The target was the thiamine biosynthesis protein ThiS from Micrococcales, used as the following sequence: MESRSAPVPGPGTGASLPEIEVHLFAAVAAALGAERMLLRAGTVDEALGQLRAATDAPGARVLDSCSLLVNSVVCRDRTRALAPGDRVDVLPPFAGG

The starting binder was a nanobody (VHH), numbered here sequentially and not by an antibody convention: QVQLVEYGGGSVQAGGYLRLSCVASGSVSSIDAMGWYRQAPGKERELVASIFIPDYIDYADSVKGRFTISRDNAKNTVYLQMNSLKPEDTAVYYCAAESSSYYGKTYWGQGTQVTVSS

Backbone model:
């Protein structure tokens, strides 16, 4: 990974995982205590894993019912690779489903 | 802590139009999503339209192409423009809002009657 091991922004890191911007809405935002987060994750599944780890069992259940957008496009394949600067929107079903 | 008040209901002939509005007040800064449900007599309440912040919009199949949801963020108001109304659209229409606080607490309006005569 010649080009990815070249100087990486951020002091003290050599991490190859992309930094992505996660936007959380409604019940998900409430569960995580944040509306926006920066994560380092190579796939959507890895990002979801980090979100689950940052909340409790009720929050994890909310995450399980969410729709996901990557750069404003619905993402059904959660093994999809992420790139630096990607935006991931995590949207729970609207009230009463 | 959030109050929702619906306006604009009424009676119209089939093929007519109505515009509903719903004004949110109180602790409105945490509201991420607003939308409309409806309930006809003897039927289950069903989603009509929803709008997240930013503008991520969903419609029930039965209203696509006829109804338009929009939102004025500065006024904490959501609108439902209802065109080409059918007798099947007769229902009580409820405004709903979902907060990013309290595990997505949902607030409901009192409802406004829409009646479409054939």
């Amino acid at each position: 990974m010649e080009s990815r091991s070249a100087p990486v922004p951020g002091p003290g890191t050599g991490a190859s995982l992309p930094e992505i911007e996660v936007h959380l809405f409604a019940a998900v935002a409430a569960a995580l205590g944040a509306e926006r987060m920066l994560l380092r994750a190579g796939t959507v599944d890895e990002a979801l894993g980090q979100l689950r780890a940052a909340t409790d069992a009720p929050g994890a259940r909310v995450l399980d019912s969410c729709s996901l957008l990557v750069n404003s496009v619905v993402c059904r394949d959660r093994t999809r690779a992420l790139a630096p600067g990607d935006r991931v929107d995590v949207l729970p079903p609207f009230a009463g489903g | 802590q959030v109050q929702l008040v619906e306006y604009g209901g009424g009676s119209v002939q089939a093929g007519g139009y109505l515009r509903l509005s719903c004004v949110a007040s109180g602790s409105v800064s945490s509201i991420d999503a607003m939308g409309w449900y409806r309930q006809a007599p003897g039927k289950e309440r069903e989603l009509v339209a929803s709008i997240f912040i930013p503008d991520y919009i969903d419609y029930a199949d039965s209203v696509k192409g006829r109804f338009t949801i929009s939102r004025d963020n500065a006024k904490n108001t959501v609108y439902l423009q209802m065109n080409s109304l059918k007798p099947e659209d007769t229902a009580v229409y409820y405004c709903a809002a979902e907060s990013s606080s309290y595990y997505g607490k949902t607030y409901w309006g009192q409802g406004t009657q829409v009646t479409v005569s054939s």

The site lay around target F94, near the C-terminus, which was surrounded by binder A33, Y37, L47, S50, F52, A96 and E98. Beside it, CDR2 covered a hydrophobic patch formed by target F25, L69, L91 and P92, while CDR1 and CDR3 reached target A26, the helical A30 and the acidic E35. All structures and binding outcomes described here were computed, not measured. Each variant was compared with the parent sequence, the best design up to that point.

The first variant, E98F, replaced a CDR3 glutamate that lay against target A26 and F94 and hydrogen-bonded to the backbone of A95. Introducing it lowered the predicted affinity. No reliable binding pose emerged, possibly because a rigid aromatic ring was too bulky for the space beside target F94.

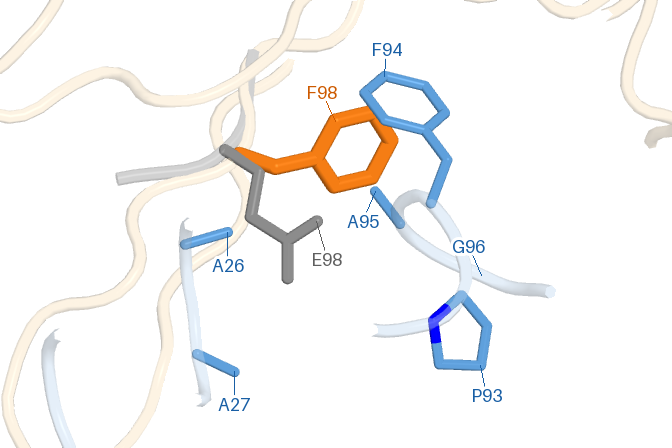
E98F overlaid on the parent pose near target A26, F94 and A95, with the old side chain in gray, the new one in orange and target residues in blue. Dashes in these pictures mark polar contacts in a single prediction; the discussion ignores those that don't recur across predictions.

E98W/S100L/Y103R changed the same glutamate along with two other CDR3 residues. Binder S100 had hydrogen-bonded to target E35 and, backbone to backbone, to A30, which binder Y103 only grazed. The combination weakened the modelled interaction and left the pose uncertain. Tryptophan may have crowded the site, and leucine could not hydrogen-bond to E35, but the effects could not be separated.

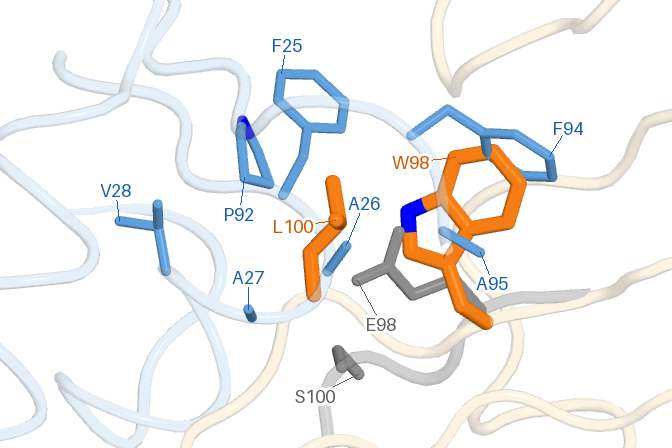
E98W and S100L overlaid on the parent pose, with target F25, A26, A27, F94 and A95.

A96S added a hydroxyl to a CDR3 alanine that rested against target F94. The computed verdict was a probably worse binder. The complex could not be modelled with confidence, and a plausible reason was the cost of burying a polar group against a phenyl ring.

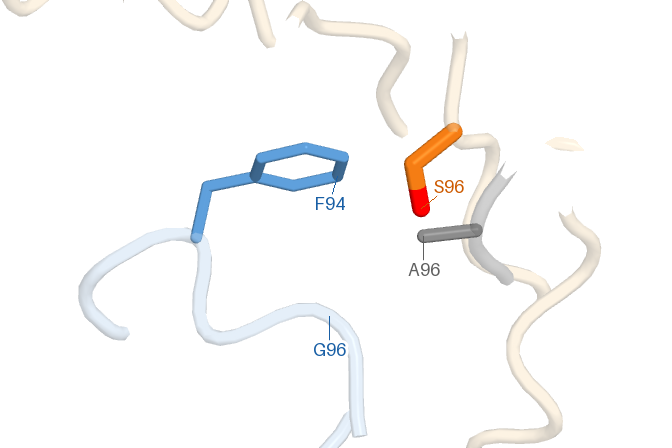
Binder A96S beside target F94 and G96.

Y56S shortened a CDR2 tyrosine that covered target L69 and L91. Once this swap was made, the predicted interaction was undermined, and no dependable pose remained. Serine was presumably too small and polar to shield the two leucines as the ring had.

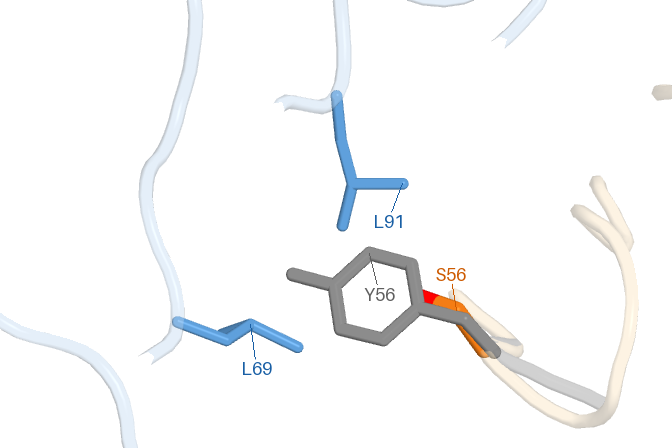
Y56S overlaid on the parent pose, with target L69 and L91.

F52L altered the CDR2 phenylalanine that sat among target F25, L91, P92 and F94. Introducing leucine reduced the expected affinity and left the binder without a settled placement. Hydrophobicity alone appeared insufficient here, perhaps because a broad, flat ring was needed to span the target's aromatic and proline rings.

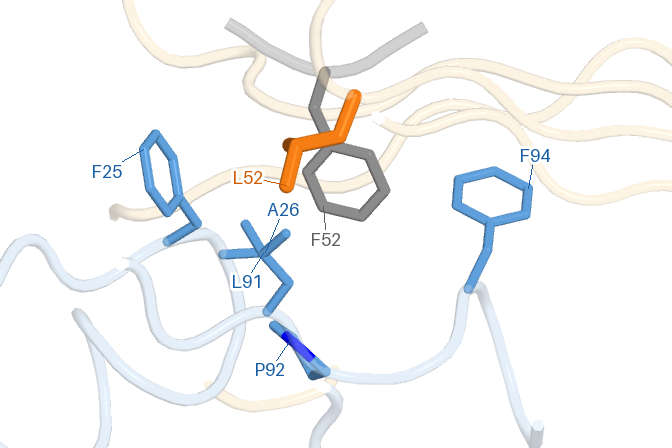
F52L among target F25, A26, L91, P92 and F94.

S50G removed the side chain of a CDR2 serine in contact with target F94. Its predicted effect was to weaken the interaction, and the pose became unreliable. Glycine may have left a gap beside the ring or loosened the binder's backbone.

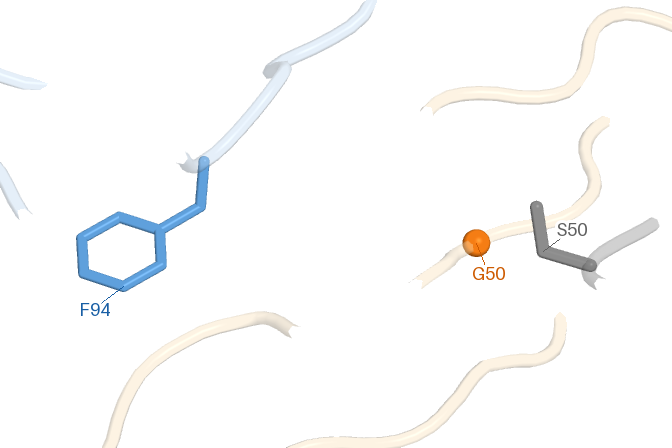
S50G next to target F94.

S50W/S100N/Y103L combined a swap at that serine with two in CDR3, where binder S100 bonded to target A30 and E35 and binder Y103 brushed A30. This variant was scored as a probably worse binder and had no convincing pose. A tryptophan pressed against target F94 could have been responsible, although the variant alone could not show which swap mattered.

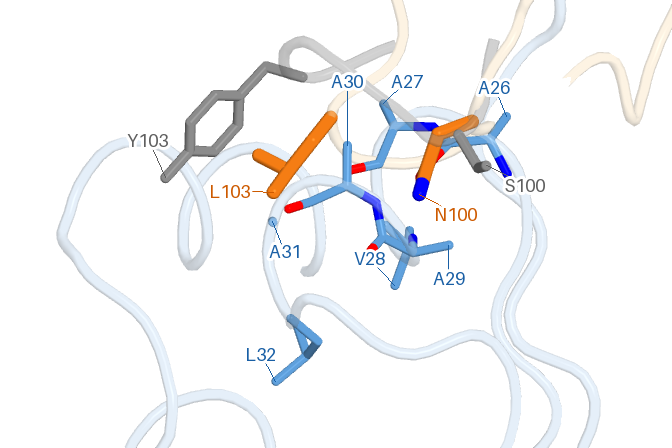
S100N and Y103L overlaid on the parent pose, along target A26 to L32.

S50F changed only the serine beside target F94. With phenylalanine in place, the modelled interaction was again undermined and the pose was undetermined. Since both removing and enlarging this side chain had been unfavorable, binder position 50 seemed to offer a closely fitted space for a small residue.

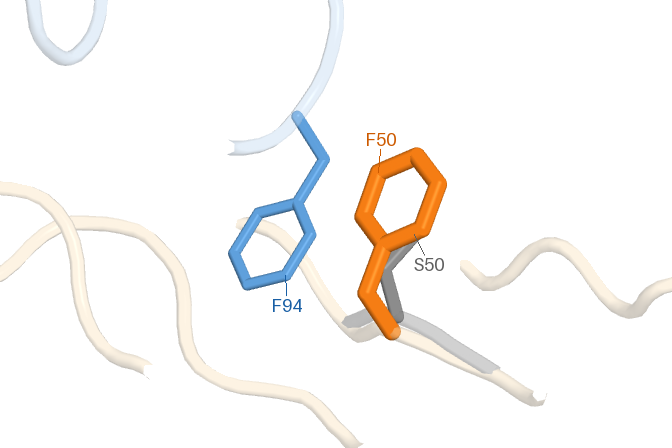
S50F overlaid on the parent pose, with target F94.

S101M lengthened a CDR3 serine that made only marginal contact with target A30. Introducing it kept the predicted affinity about the same. Methionine likewise only skimmed A30, suggesting that it found little to bury. Elsewhere, binder Y56 gained contact and a hydrogen bond with target D89, without evident benefit, and the swap was not retained.

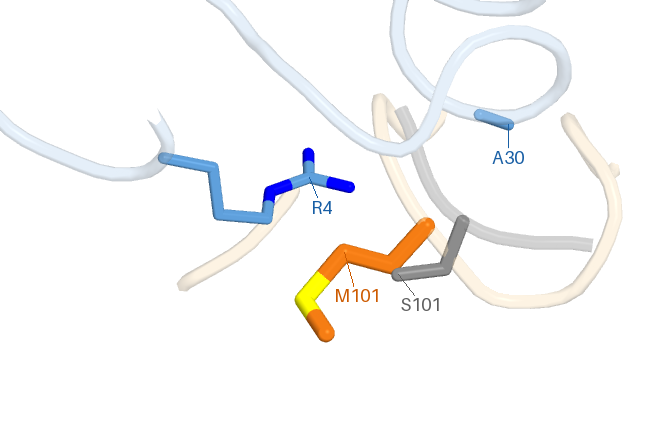
S101M with target R4 and A30.

P54A replaced a CDR2 proline that had no consistent contact with the target. The main finding was that it left the computed interaction essentially unchanged. Alanine settled against target F25, but a methyl group probably added too little to matter. The position evidently did not require proline, though the parent sequence was kept.

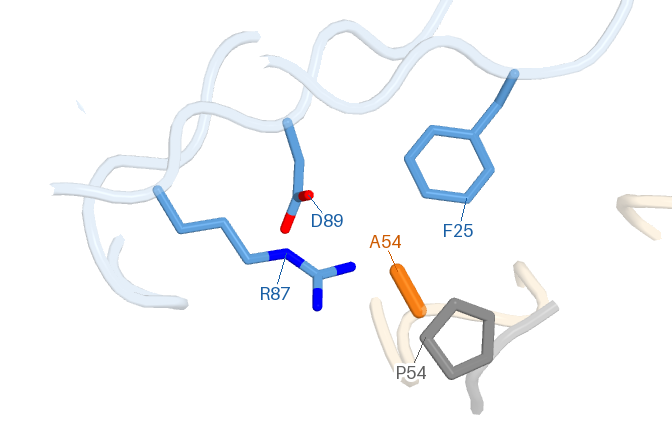
P54A near target F25, R87 and D89.

S100G removed the CDR3 hydroxyl that bonded to target E35, at the residue whose backbone paired with A30. The prediction was a probably worse binder, for which no trustworthy pose was found. Glycine could in principle keep the backbone bond, so the loss of the polar side chain or greater loop flexibility was the likelier cause.

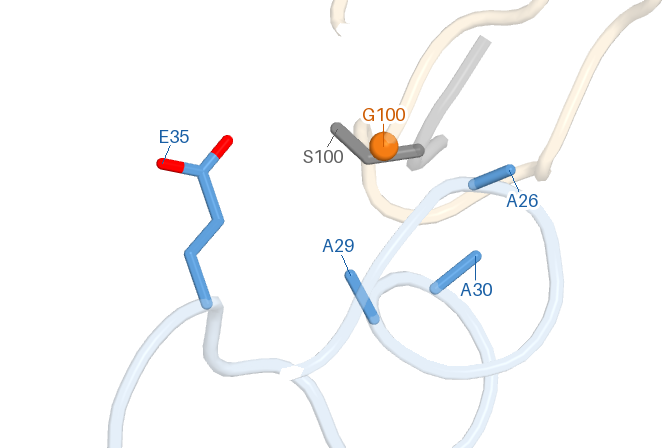
S100G with target A26, A29, A30 and E35.

A33D placed a carboxylate in CDR1 where alanine had touched target F94. Once it was made, the predicted interaction suffered and the binder's position was no longer well defined. Burying a charge against a nonpolar ring was probably costly, echoing the result of binder A96S.

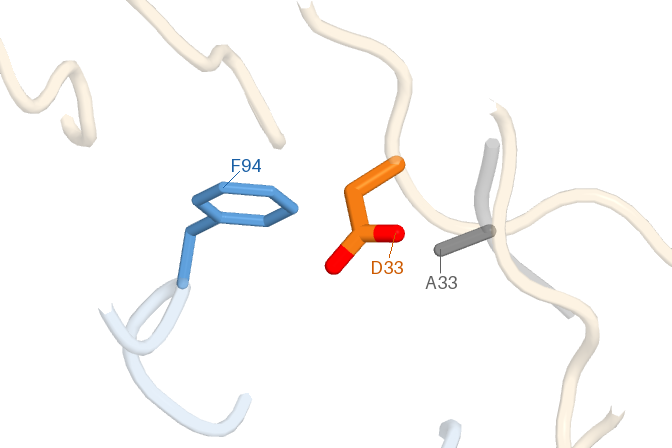
A33D beside target F94.

D32E extended a CDR1 aspartate that lay on target F25, hydrogen-bonded to the backbone of A26 and sat near the similarly charged E35. Introducing this conservative swap lowered the expected affinity, with no secure pose. The extra methylene may have displaced the carboxylate from its backbone partner or brought it closer to target E35.

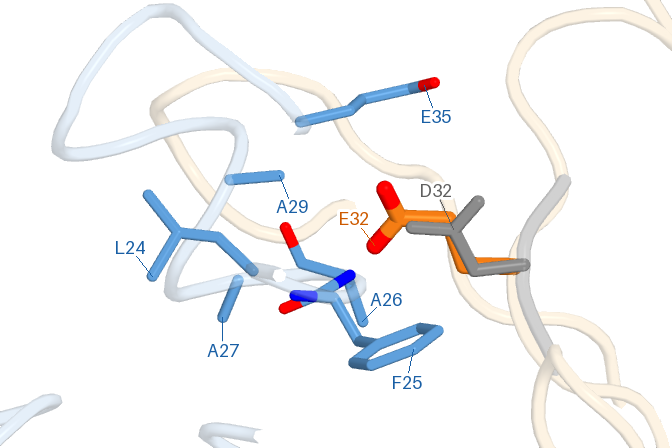
D32E overlaid on the parent pose, with target F25, A26 and E35.

D32I/I53F/T106W altered all three CDRs, replacing that aspartate, an isoleucine in slight contact with target F25 and a threonine resting on target A95. Together these swaps weakened the modelled interaction, and the pose was not resolved. Isoleucine could not have kept the side-chain bond to target A26, and either new aromatic might have clashed, so no single cause could be assigned.

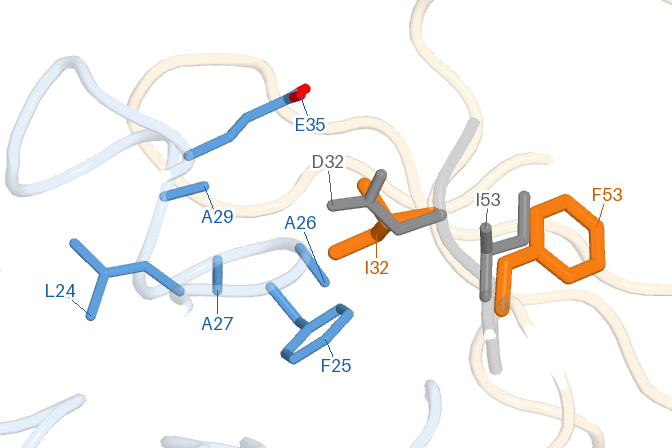
D32I and I53F overlaid on the parent pose, with target F25, A26 and E35.

S100N was then tested alone, at the serine bonded to target A30 and E35. It was predicted to be a probably better binder and became the parent sequence. Asparagine preserved both hydrogen bonds and also lay against E35, suggesting that the larger amide fitted more closely while remaining a donor. Binder D32 was no longer close to the like charge of E35, and binder Y56 gained contact with target F25 and D89, including a hydrogen bond to the latter. In hindsight, S50W/S100N/Y103L had probably been held back by one or both of its other swaps.

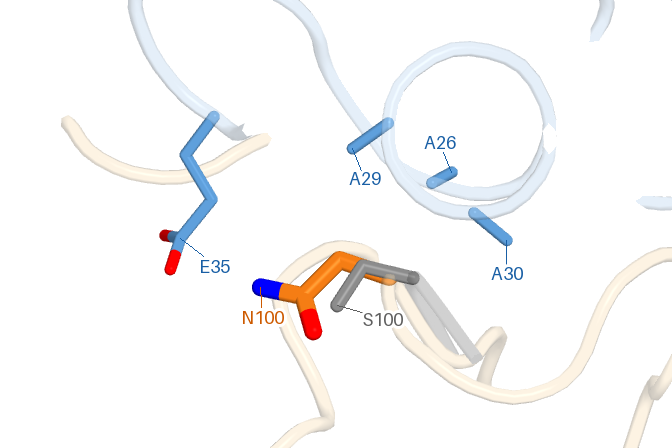
S100N with target A26, A29, A30 and E35.

P54R/S99A/Y102F was built on this new parent, in which binder P54 now touched target F25. In CDR3, S99 had only glancing contact with target A26 and A27, and Y102 with A30. Once these swaps were made, the predicted interaction was severely undermined, and no credible pose was obtained. Arginine might have been too large or repelled by nearby target R87, and the two lost hydroxyls might have supported the loop, but the old contacts did not explain so large a decline.

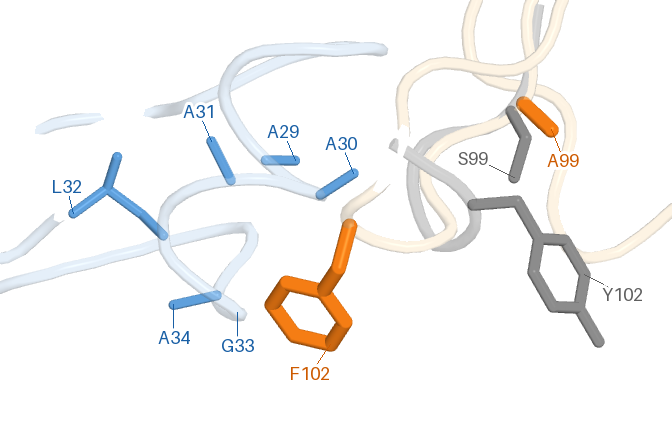
Y102F and S99A overlaid on the parent pose, along target A29 to A34.

P54N changed only the proline against target F25. Introducing it raised the predicted affinity greatly, and it was carried forward. Asparagine kept the F25 contact and hydrogen-bonded to target D89, a bond that neither proline nor alanine could offer from its side chain. Binder Y56 gave up its contacts with target F25 and D89, while binder I53 closed onto F25 and binder D32 and N100 onto A26. Since the bond from Y56 to D89 had brought no clear gain in S101M, the benefit probably came from a better-placed donor together with closer seating of the loops.

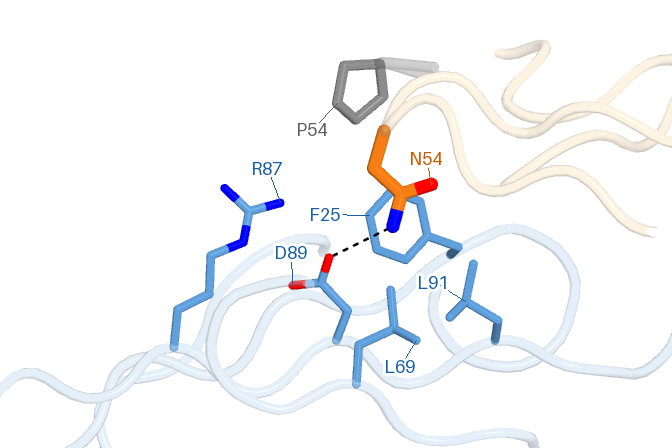
P54N with target F25, L69, R87, D89 and L91.

E98L/S101R/Y103I made three swaps in CDR3. In the parent, binder E98 touched target A26 and bonded to the backbone of A95, while S101 and Y103 scarcely reached target A30. The combination strengthened the computed interaction and was retained. Binder L98 lay against target A26, F94 and G97, R101 formed a salt bridge with target E35, and I103 fitted against target A30, A31 and P58. These gains apparently outweighed the loss of the bond to A95, of binder Y37's bond to the F94 backbone, and of the contacts of binder D32 with the body of A26 and binder T106 with A95.

No swap could be credited individually. The result did show that glutamate was dispensable at binder position 98, at least in this context, which supported bulk or shape as the likely difficulty with phenylalanine and tryptophan.

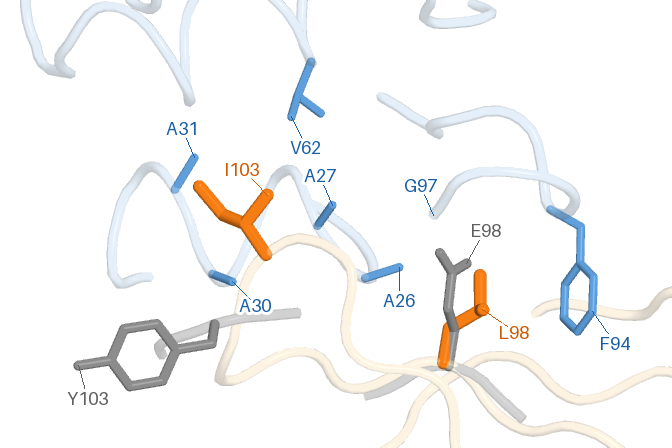
E98L and Y103I with target A26, A30, A31, F94 and G97.

The best design overall was therefore P54N/E98L/S100N/S101R/Y103I, which was predicted to bind far better than the starting nanobody and had a confidently modelled interface. Its sequence was: QVQLVEYGGGSVQAGGYLRLSCVASGSVSSIDAMGWYRQAPGKERELVASIFINDYIDYADSVKGRFTISRDNAKNTVYLQMNSLKPEDTAVYYCAALSNRYIGKTYWGQGTQVTVSS

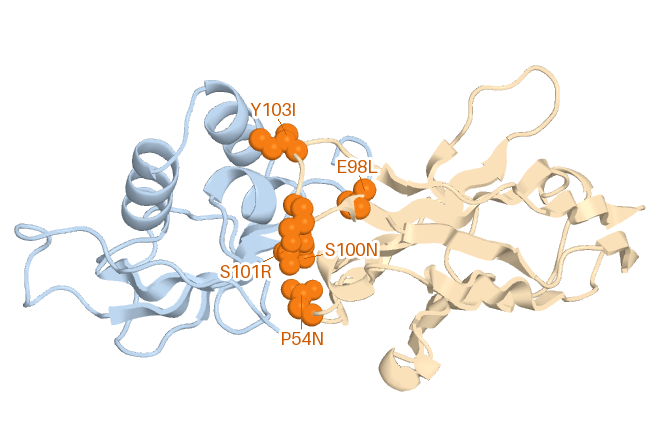
The whole final complex, with the target in pale blue, the binder in pale orange and side chains that differ from the start as orange spheres.

Taken together, the predictions favored a close-fitting, largely nonpolar pocket for target F94, lined by the small binder residues A33, S50 and A96 and by framework Y37 and L47. They favored aromatics at binder positions 52 and 56 over target F25, L69, L91 and P92, and the short carboxylate of binder D32 at the backbone of target A26. Around this core, the clearest predicted gains came from asparagine at binder position 54, bonding to target D89, and at position 100, pairing with the backbone of target A30. Leucine at 98, arginine at 101 and isoleucine at 103 were favored as a set, supplying aliphatic surface for the target's nonpolar residues and a positive charge for E35, which N100 no longer contacted in the final design.

The changes to avoid, according to the predictions, were added polarity or charge at binder positions 33 and 96, aromatic bulk at 50 and 98, glycine at 50 or 100, a longer acid at 32, and smaller, nonaromatic residues at 52 and 56.